# Study questions: a nanobody against a DUF3293 domain-containing protein

Target, a DUF3293 domain-containing protein from Verrucomicrobiota (possibly one domain of it): MDDAELKLFASTVFLGEPLPANWPASFVIINAWETTGETWPLERNQAADEALRQALERVGLRHHRVTGASPDLVHQEPSWAVDMSKESADELADHFLQVAFFAVEQGTLFVVPTGLPEAAVPLGPWSDRLR
Starting nanobody: QVQLVESGGGLVQAGGSLRLACIASGRDFSKYTMAWFRQAPGKEREFVAAISSWKDLTYYGESVKGRFTISRDNAKNTVYLQMNRLKPEDTAVYFCAAGDPVVIDLDDPDEYDFWGQGTQVTVSS

The two are predicted to dock like this:
């Protein structure tokens, strides 16, 4: 993951309904929206998002809608908060061709390069990214 | 180069069973979505089953759901199709296919980059 890609992920804010009160302290945020550097038609993005949701449902992983967005809120990508470890999430992100995903661990947000989960970069408090 | 080679086809009576195998070579397909399609004479290619690379999730066409089972053995770079309670309408050439790790429209042949030559399955009444 190059520096330009890292800056995009490092600036992300998150939209949506609050996570449930009993949500785990460690979780990931993954999407299936167009891979970094590409633009897909809306219906393709929606189909990929639904494929991800169905995959999560099939294996019984707890998930909750969250939308990643640019700080000006213009660019938005529907995503899923998922009750899984970043090591397990790495395979899922790779499957959906994502160059990185997010992890939250004890209130700290990380960007996690796909293929190198040990190289996760802290981005500060998760609560500071909620809008 | 990449090759997919099907085997296990043949003639079977209605109600019988067959197991197809697709052996991949030239590349490790453990990260690929694998699928079976079939084509009867004069018909378009029909989706039969797929197995995703992530968690081996399985998907089936409506006409085979409950009768056919797709599985894979990544150590052997092989995907299988167990066909039970075969019917004359299952008669077709069965093709193995492989696509990118994410295959969004599983029943669309254009989502698959690699194809085998096919194996004939004939179900007599």
């Amino acid at each position: 993951m190059d520096d330009a890609e890292l800056k995009l992920f490092a600036s992300t804010v998150f939209l949506g309904e609050p996570l449930p009160a009993n949500w785990p302290a460690s979780f990931v945020i993954i999407n299936a929206w167009e891979t970094t550097g590409e633009t897909w038609p809306l219906e393709r993005n929606q189909a990929a998002d639904e494929a991800l949701r169905q995959a999560l449902e099939r294996v019984g992983l707890r998930h909750h809608r969250v939308t990643g967005a640019s700080p000006d809120l213009v660019h938005q990508e529907p995503s899923w908060a998922v009750d899984m470890s970043k090591e397990s999430a790495d395979e899922l992100a790779d499957h959906f061709l994502q160059v990185a995903f997010f992890a939250v661990e004890q209130g700290t947000l990380f960007v996690v390069p796909t293929g190198l989960p040990e190289a996760a970069v802290p981005l500060g408090p998760w609560s500071d990214r909620l809008r | 180069q990449v090759q997919l080679v099907e085997s296990g086809g043949g003639l079977v009576q209605a109600g019988g069973s067959l197991r197809l195998a697709c052996i991949a070579s030239g590349r490790d397909f453990s990260k690929y979505t694998m699928a079976w399609f079939r084509q009867a004479p004069g018909k378009e290619r029909e989706f039969v089953a797929a197995i995703s690379s992530w968690k081996d999730l399985t998907y089936y066409g409506e006409s085979v759901k409950g009768r056919f089972t797709i599985s894979r053995d990544n150590a052997k770079n092989t995907v299988y199709l167990q066909m039970n309670r075969l019917k004359p309408e299952d008669t077709a050439v069965y093709f193995c296919a492989a696509g990118d790790p994410v295959v969004i429209d599983l029943d669309d042949p254009d989502e698959y980059d690699f194809w085998g030559q096919g194996t004939q399955v004939t179900v007599s009444s």

Structures and outcomes alike are computed here, not measured, so experiments could disagree. Numbering simply counts along each chain.

The site on the target is mostly helical. One stretch offers Glu43, Arg44, Ala47 and Ala48, with Trp40 in a loop beside it. Another offers Ala55, Arg58 and Val59, and a third runs from Glu91 through Asp94, His95 and Phe96 to Leu97. Greasy patches therefore sit among charges of both signs.

In the starting model, the nanobody's CDR2 lays Trp54 over Ala55, Val59, Leu61, Glu91, Leu92 and His95, with Lys55 and Leu57 nearby. CDR1 supplies Lys31, which forms a salt bridge with Asp94. In CDR3, Val102 meets Phe96 and Leu97, while Ile104 rests on Arg44, Ala47 and Ala48. Each design below changes the current lead, which at first is this starting nanobody.

## Design 1: Tyr59Val and Pro101Asp

Q: In CDR2, Tyr59 only grazes the target's Arg58. In CDR3, Pro101 contacts His95 and also hydrogen-bonds to it through its backbone. What happens when they become Val and Asp?

A: The pair is strongly disfavored by the calculation, and the starting nanobody remains the current lead. The model no longer finds a dependable placement for the binder. One likely factor is that Asp101 brings a negative charge close to the target's Asp94, though the two changes are not separated.

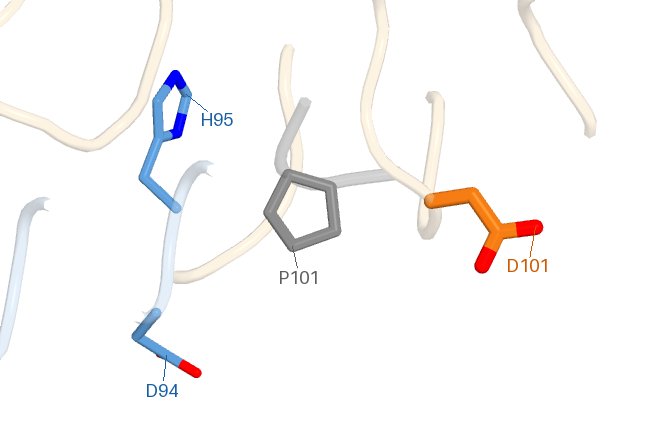
Close-up of Pro101Asp laid onto the earlier design's pose, with the old side chain gray, the new one orange and the target's Asp94 and His95 blue. Each close-up shows one of several predicted models, with close polar atoms joined by dashes; the discussion ignores those that don't recur across predictions.

## Design 2: Ser53Leu and Tyr59Phe

Q: Ser53 in CDR2 hydrogen-bonds to the target's His95, and Tyr59 lightly touches Arg58. Can Leu and Phe take over?

A: This design is expected to hurt binding badly, so the lead stands. No reliable interface is predicted. Both changes remove a hydroxyl group, and Leu53 cannot replace the hydrogen bond to His95, which may matter; the blame cannot be divided.

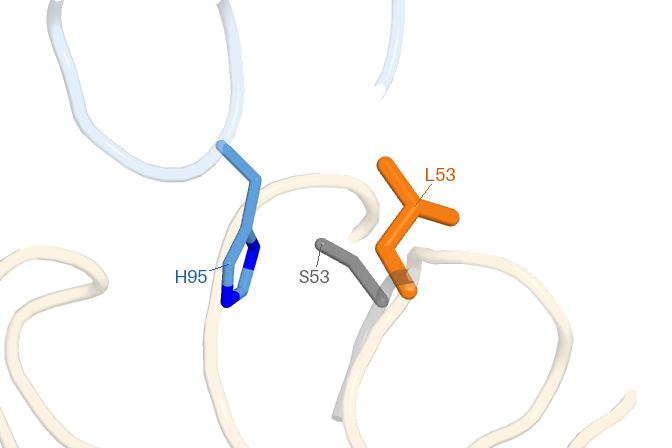
Close-up of Ser53Leu, with the target's His95.

## Design 3: Trp54Ile, Val102Ser and Ile104Trp

Q: Trp54 covers the broad patch from Ala55 to His95, Val102 meets Phe96 and Leu97, and Ile104 sits on Arg44, Ala47 and Ala48. What if they become Ile, Ser and Trp?

A: A large predicted loss follows, and the lead is unchanged. The binding pose becomes uncertain. Trp54Ile gives up aromatic surface and Val102Ser puts a polar group against greasy residues, so lost apolar contact is a reasonable suspicion, with no single change isolated.

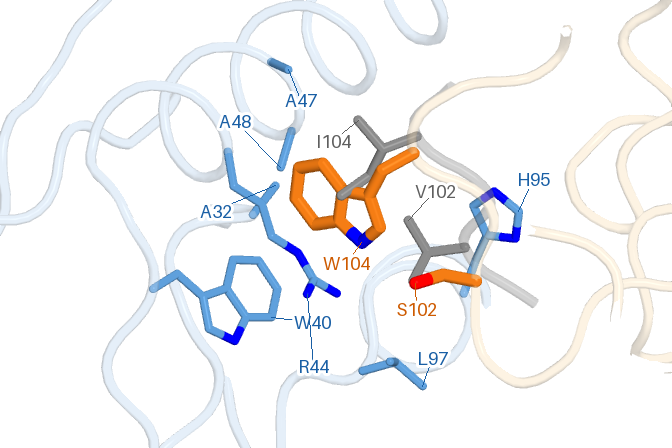
Close-up of Ile104Trp and Val102Ser laid onto the earlier design's pose, with the target's Ala32, Trp40, Arg44, Ala47, Ala48, His95 and Leu97.

## Design 4: Ser53Gly, Tyr59Ser and Ile104His

Q: Ser53 holds its hydrogen bond to His95, Tyr59 grazes Arg58, and Ile104 covers Arg44, Ala47 and Ala48. How do Gly, Ser and His fare together?

A: The design is disfavored by the calculation, plainly though not as heavily as the ones before it. The lead stays put, and again the modelled interface is not trustworthy. Histidine is more polar than isoleucine and probably suits the two alanines less well, but the other changes may contribute.

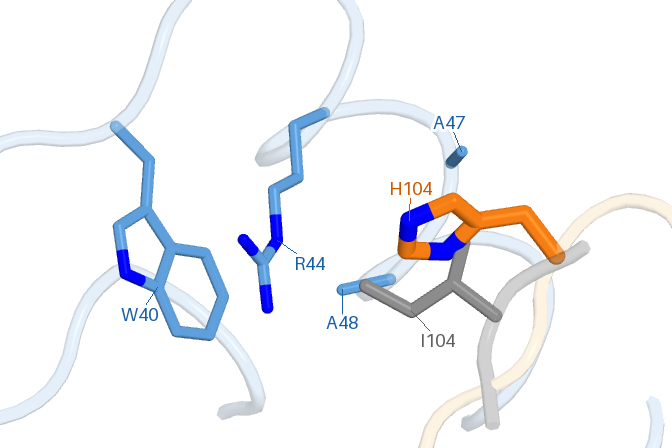
Close-up of Ile104His, with the target's Trp40, Arg44, Ala47 and Ala48.

## Design 5: Thr58Tyr and Ile104Leu

Q: The binder's Thr58, in CDR2, hydrogen-bonds through its backbone to the target's own residue 58, an arginine. Ile104 keeps its place on Arg44, Ala47 and Ala48. What do Tyr and Leu do?

A: The pair is expected to hurt severely, and the lead does not move. The model loses confidence in how the two proteins meet. Ile104Leu is a mild swap in chemical terms, so the bulk of Tyr58 may be the larger problem, but nothing here tests that.

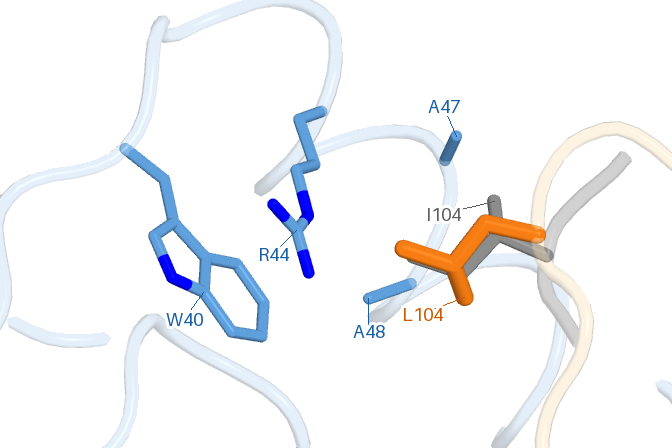
Close-up of Ile104Leu, with the target's Trp40, Arg44, Ala47 and Ala48.

## Design 6: Thr58Asp and Val102Leu

Q: The same Thr58 now becomes Asp, while Val102, against Phe96 and Leu97, becomes Leu. Is this any different?

A: It is strongly favored by the calculation and becomes the current lead, carrying both changes forward. Asp58 keeps the backbone hydrogen bond and adds a salt bridge with the target's Arg58. Leu102 touches the same two residues as Val102 did. Ile104 gains contact with Trp40, while Pro101 loses its backbone hydrogen bond to His95. Opposite charges pairing at position 58 is the likeliest reason, though Leu102 may share the credit.

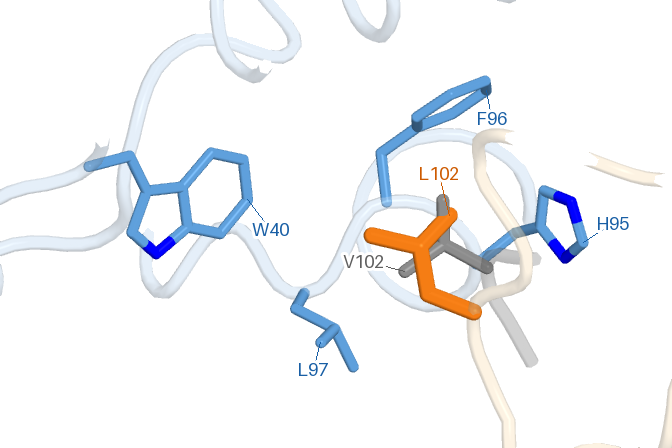
Close-up of Val102Leu, with the target's Trp40, His95, Phe96 and Leu97.

## Design 7: Ser53Gly, Leu57Tyr and Tyr59Ile

Q: In the current lead, Ser53 hydrogen-bonds to His95, Leu57 rests on Ala55 and Arg58, and Tyr59 brushes Arg58. What follows from Gly, Tyr and Ile?

A: The three together are expected to hurt a great deal, so design 6 remains the lead. No clear binding pose emerges. Gly53 has no side chain with which to replace serine's, which may be part of the cause, but the changes cannot be told apart.

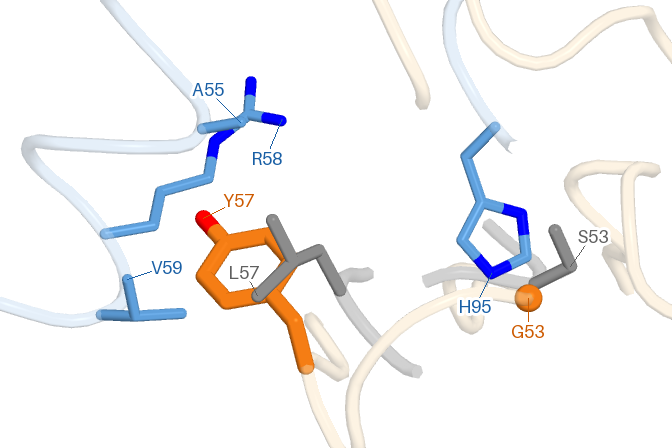
Close-up of Leu57Tyr and Ser53Gly, with the target's Ala55, Arg58, Val59 and His95.

## Design 8: Asp105Phe

Q: Asp105, in CDR3, makes only slight contact with the target's Ala47. What does Phe do there?

A: This change is favored by the calculation, by a plain margin, and joins the current lead. Phe105 now packs against both Arg44 and Ala47. It is the only change, so the predicted gain belongs to it, probably because a large aromatic ring offers more surface to this patch than a small acid.

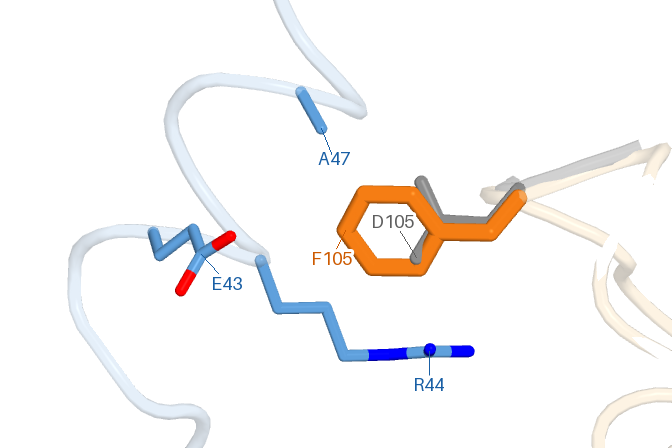
Close-up of Asp105Phe, with the target's Glu43, Arg44 and Ala47.

## Design 9: Ser52Ile and Ser53Arg

Q: Two neighbors in CDR2 change. Ser52 hardly meets His95, and Ser53 hydrogen-bonds to it. What do Ile and Arg bring?

A: The calculation is indifferent: the pair comes out level with the lead, which stays as it was. Ile52 now packs against His95, and Arg53 contacts His95 and forms a salt bridge with Asp94. However, Lys31 gives up its own salt bridge with Asp94. One positive charge seems to replace another, which may be why the balance is even.

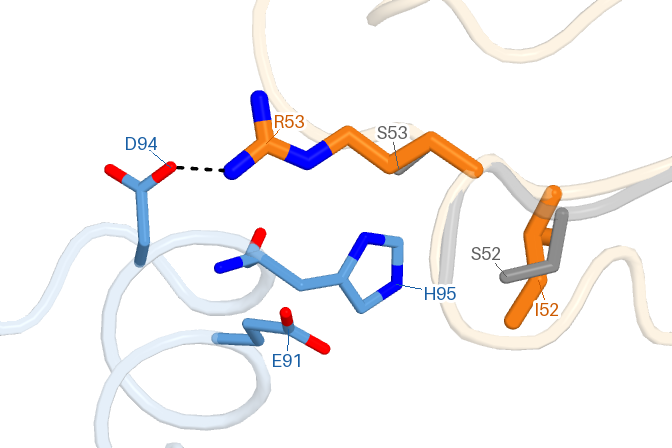
Close-up of Ser53Arg and Ser52Ile, with the target's Glu91, Asp94 and His95.

## Design 10: Ser53Arg

Q: Now Ser53Arg is tried without its neighbor, giving up serine's hydrogen bond to His95. Does it hold its own?

A: Alone, it is strongly disfavored by the calculation, and the lead is kept. The predicted pose is no longer dependable. Since the pair broke even, Arg53 appears to rely on Ile52, but the contacts do not show why.

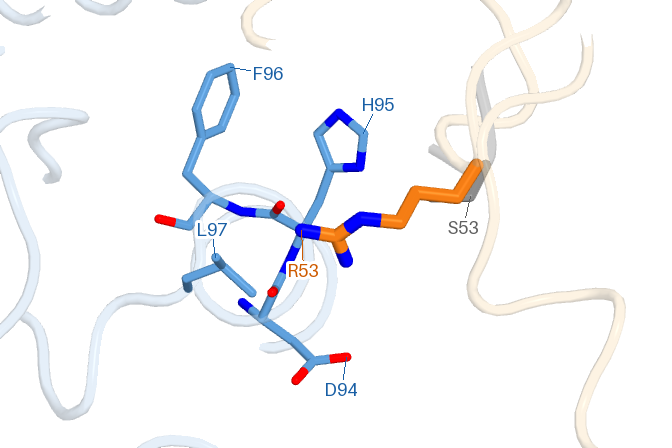
Close-up of Ser53Arg laid onto the earlier design's pose, with the target's Asp94, His95, Phe96 and Leu97.

## Design 11: Leu57Lys, Tyr59Arg and Leu102Met

Q: Leu57 covers Ala55 and Arg58, Tyr59 skims Arg58, and Leu102 packs on Phe96 and Leu97. What if they become Lys, Arg and Met?

A: A severe predicted loss results, and the lead holds. The model cannot place the binder with confidence. Two new positive charges near the target's Arg58 would be expected to repel it, a plausible cause that remains untested separately.

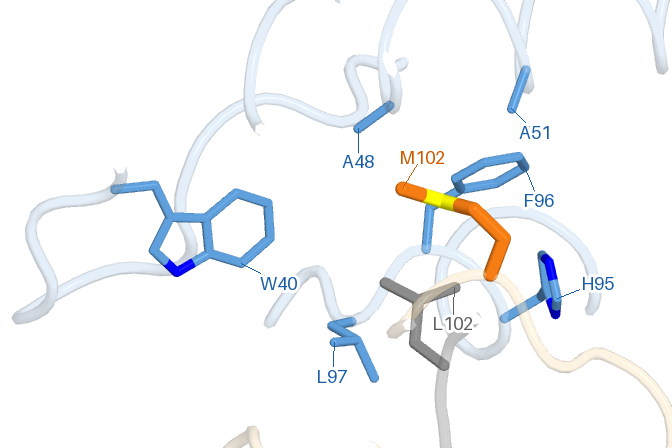
Close-up of Leu102Met, with the target's Trp40, Ala48, Ala51, His95, Phe96 and Leu97.

## Design 12: Ser52Ile

Q: The other half of the earlier pair is tried alone. Ser52 has only a faint contact with His95. Is Ile enough by itself?

A: No; it is expected to hurt strongly, and the lead is unchanged. Confidence in the interface is lost here too. Positions 52 and 53 therefore seem to depend on each other, for reasons the contacts leave open.

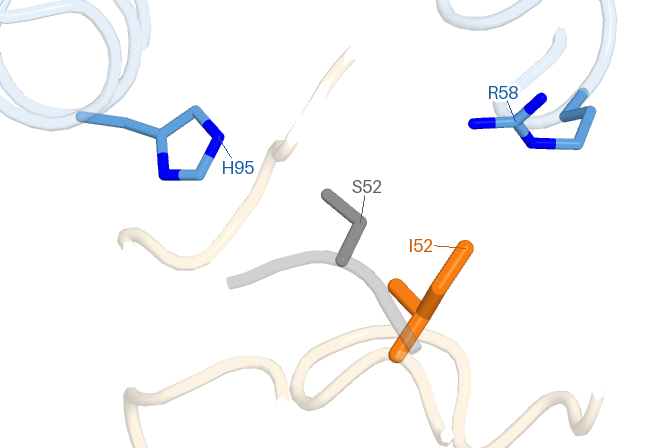
Close-up of Ser52Ile, with the target's Arg58 and His95.

## Design 13: Tyr59Ile, Ile104Ala and Glu111Asn

Q: Tyr59 grazes Arg58, Ile104 packs on Arg44, Ala47 and Ala48, and Glu111, in CDR3, forms a salt bridge with Arg44. What do Ile, Ala and Asn do?

A: The trio is heavily disfavored by the calculation, leaving the lead in place. No firm pose is predicted. Asn111 has no charge to offer Arg44, and Ala104 has less greasy surface, so either loss could contribute.

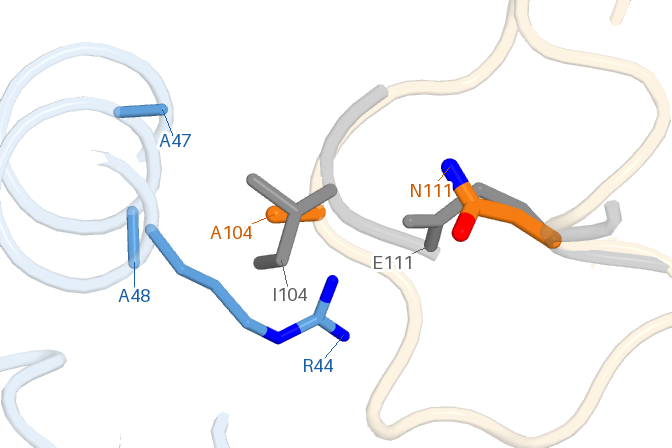
Close-up of Ile104Ala and Glu111Asn laid onto the earlier design's pose, with the target's Arg44, Ala47 and Ala48.

## Design 14: Glu111Asp

Q: Glu111 pairs with Arg44. Does Asp, with the same charge on a shorter side chain, serve as well?

A: It is expected to hurt greatly, and the lead stays. Asp111 keeps only a marginal contact with Arg44, and the salt bridge is gone. With nothing else altered, the result points to this position; the shorter side chain probably falls short of the arginine.

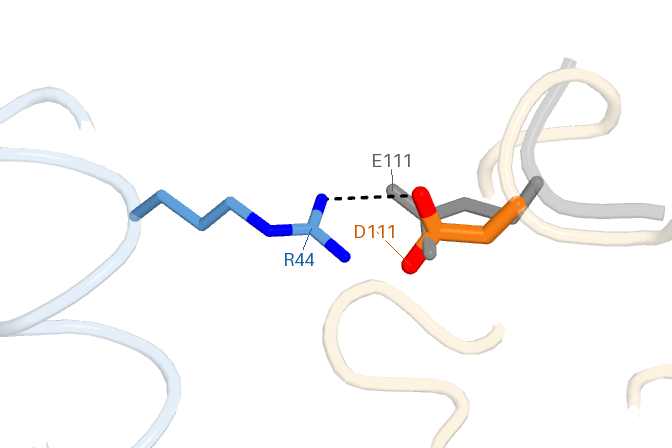
Close-up of Glu111Asp, with the target's Arg44.

## Design 15: Ser53Arg and Asp56Gly

Q: Ser53Arg returns, now with a change at Asp56, a CDR2 residue with no lasting contact with the target. Does this partner rescue it?

A: Not fully: the design is disfavored by the calculation, though less severely than Ser53Arg alone, and the lead remains. Arg53 packs on His95 and bridges to Asp94, while Lys31 loses its bridge to Asp94. Gly56 still makes no steady contact, so its apparent easing effect goes unexplained.

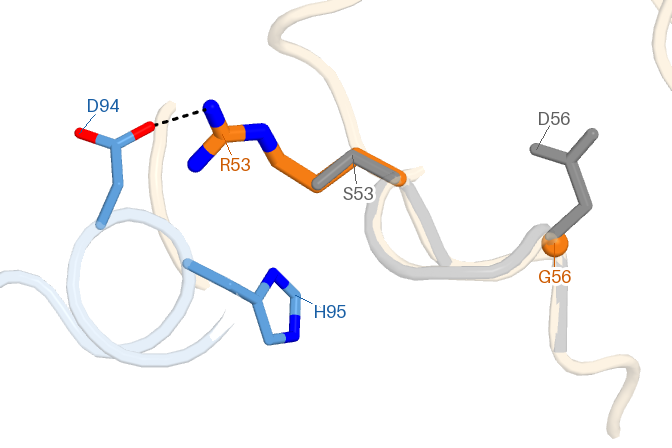
Close-up of Ser53Arg and Asp56Gly, with the target's Asp94 and His95.

## Design 16: Ser52Ile, Ser53Arg and Asp100Leu

Q: The Ile52 and Arg53 pair comes back with a third change, at Asp100 in CDR3, which has no steady contact with the target. What does Leu100 add?

A: The trio is favored by the calculation, plainly so, and all three changes enter the current lead. Ile52 packs on His95, and Arg53 does the same while pairing with Asp94, again at the cost of Lys31's bridge. The pair alone was neutral on this same lead, so Leu100 seems to tip the balance. It touches nothing steadily on the target, and the contacts do not say how it helps.

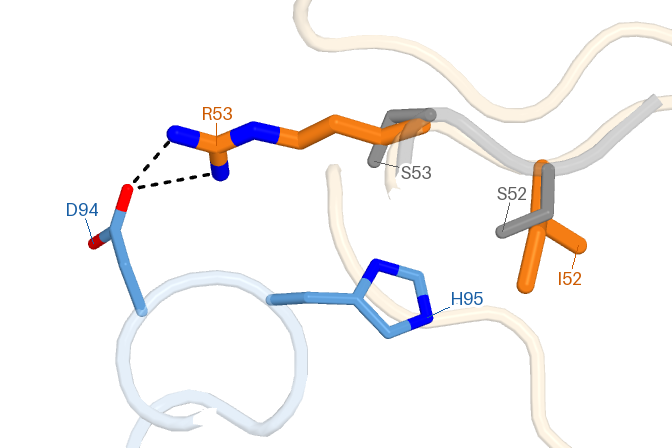
Close-up of Ser53Arg and Ser52Ile, with the target's Asp94 and His95.

## Design 17: Pro101Arg, Phe105Trp and Glu111Trp

Q: Pro101 now packs on Leu97, Phe105 on Arg44 and Ala47, and Glu111 still pairs with Arg44. What if they become Arg, Trp and Trp?

A: This is expected to hurt badly, and design 16 stays the lead. The modelled interface loses its definition. Trp111 cannot form the salt bridge with Arg44, a likely contributor, though the other two changes may matter as well.

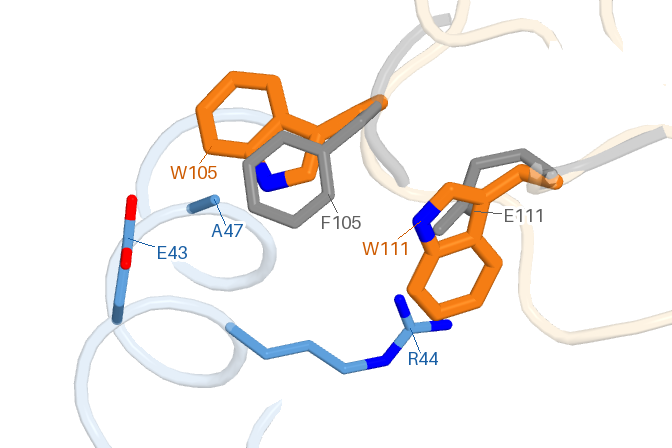
Close-up of Phe105Trp and Glu111Trp laid onto the earlier design's pose, with the target's Glu43, Arg44 and Ala47.

## What this target wants from a binder

Design 16 is the overall best, with a large predicted gain over the start. It carries Ser52Ile, Ser53Arg, Thr58Asp, Asp100Leu, Val102Leu and Asp105Phe.

Final nanobody: QVQLVESGGGLVQAGGSLRLACIASGRDFSKYTMAWFRQAPGKEREFVAAIIRWKDLDYYGESVKGRFTISRDNAKNTVYLQMNRLKPEDTAVYFCAAGLPLVIFLDDPDEYDFWGQGTQVTVSS

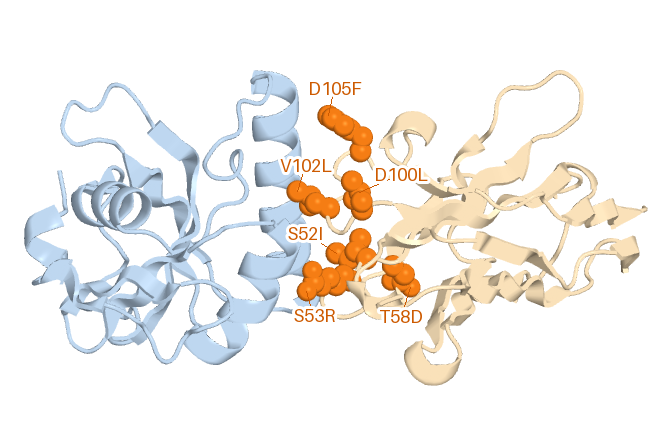
The whole final complex, with the target pale blue, the binder pale orange and the side chains that differ from the start as orange spheres.

The predictions favor matching charges first. Glu111 should stay glutamate for the target's Arg44: even aspartate alone is expected to cost a lot. An acid at position 58 suits the target's Arg58, though it arrived together with Leu102. Arg53 can pair with Asp94, but it looks useful only beside Ile52, and neither is favored alone.

Greasy and aromatic side chains fill the spaces between. Phe105 over Arg44 and Ala47 has the clearest support, since it was tried alone. Leu102 against Phe96 and Leu97, Ile104 near Trp40 and the alanines, and the broad Trp54 all belong to the best model. Their replacements fared poorly, but always in company, so each one's own weight is uncertain. The same holds for Leu57 and for Tyr59, whose contact is slight.

What to avoid, as far as the predictions go, is shortening or neutralizing Glu111, or changing position 52 or 53 without the other. Adding positive charge near the target's Arg58, or negative charge near Asp94, also looks unwise, on thinner evidence. Leu100 is a reminder that a residue can matter in the calculation without steadily touching the target.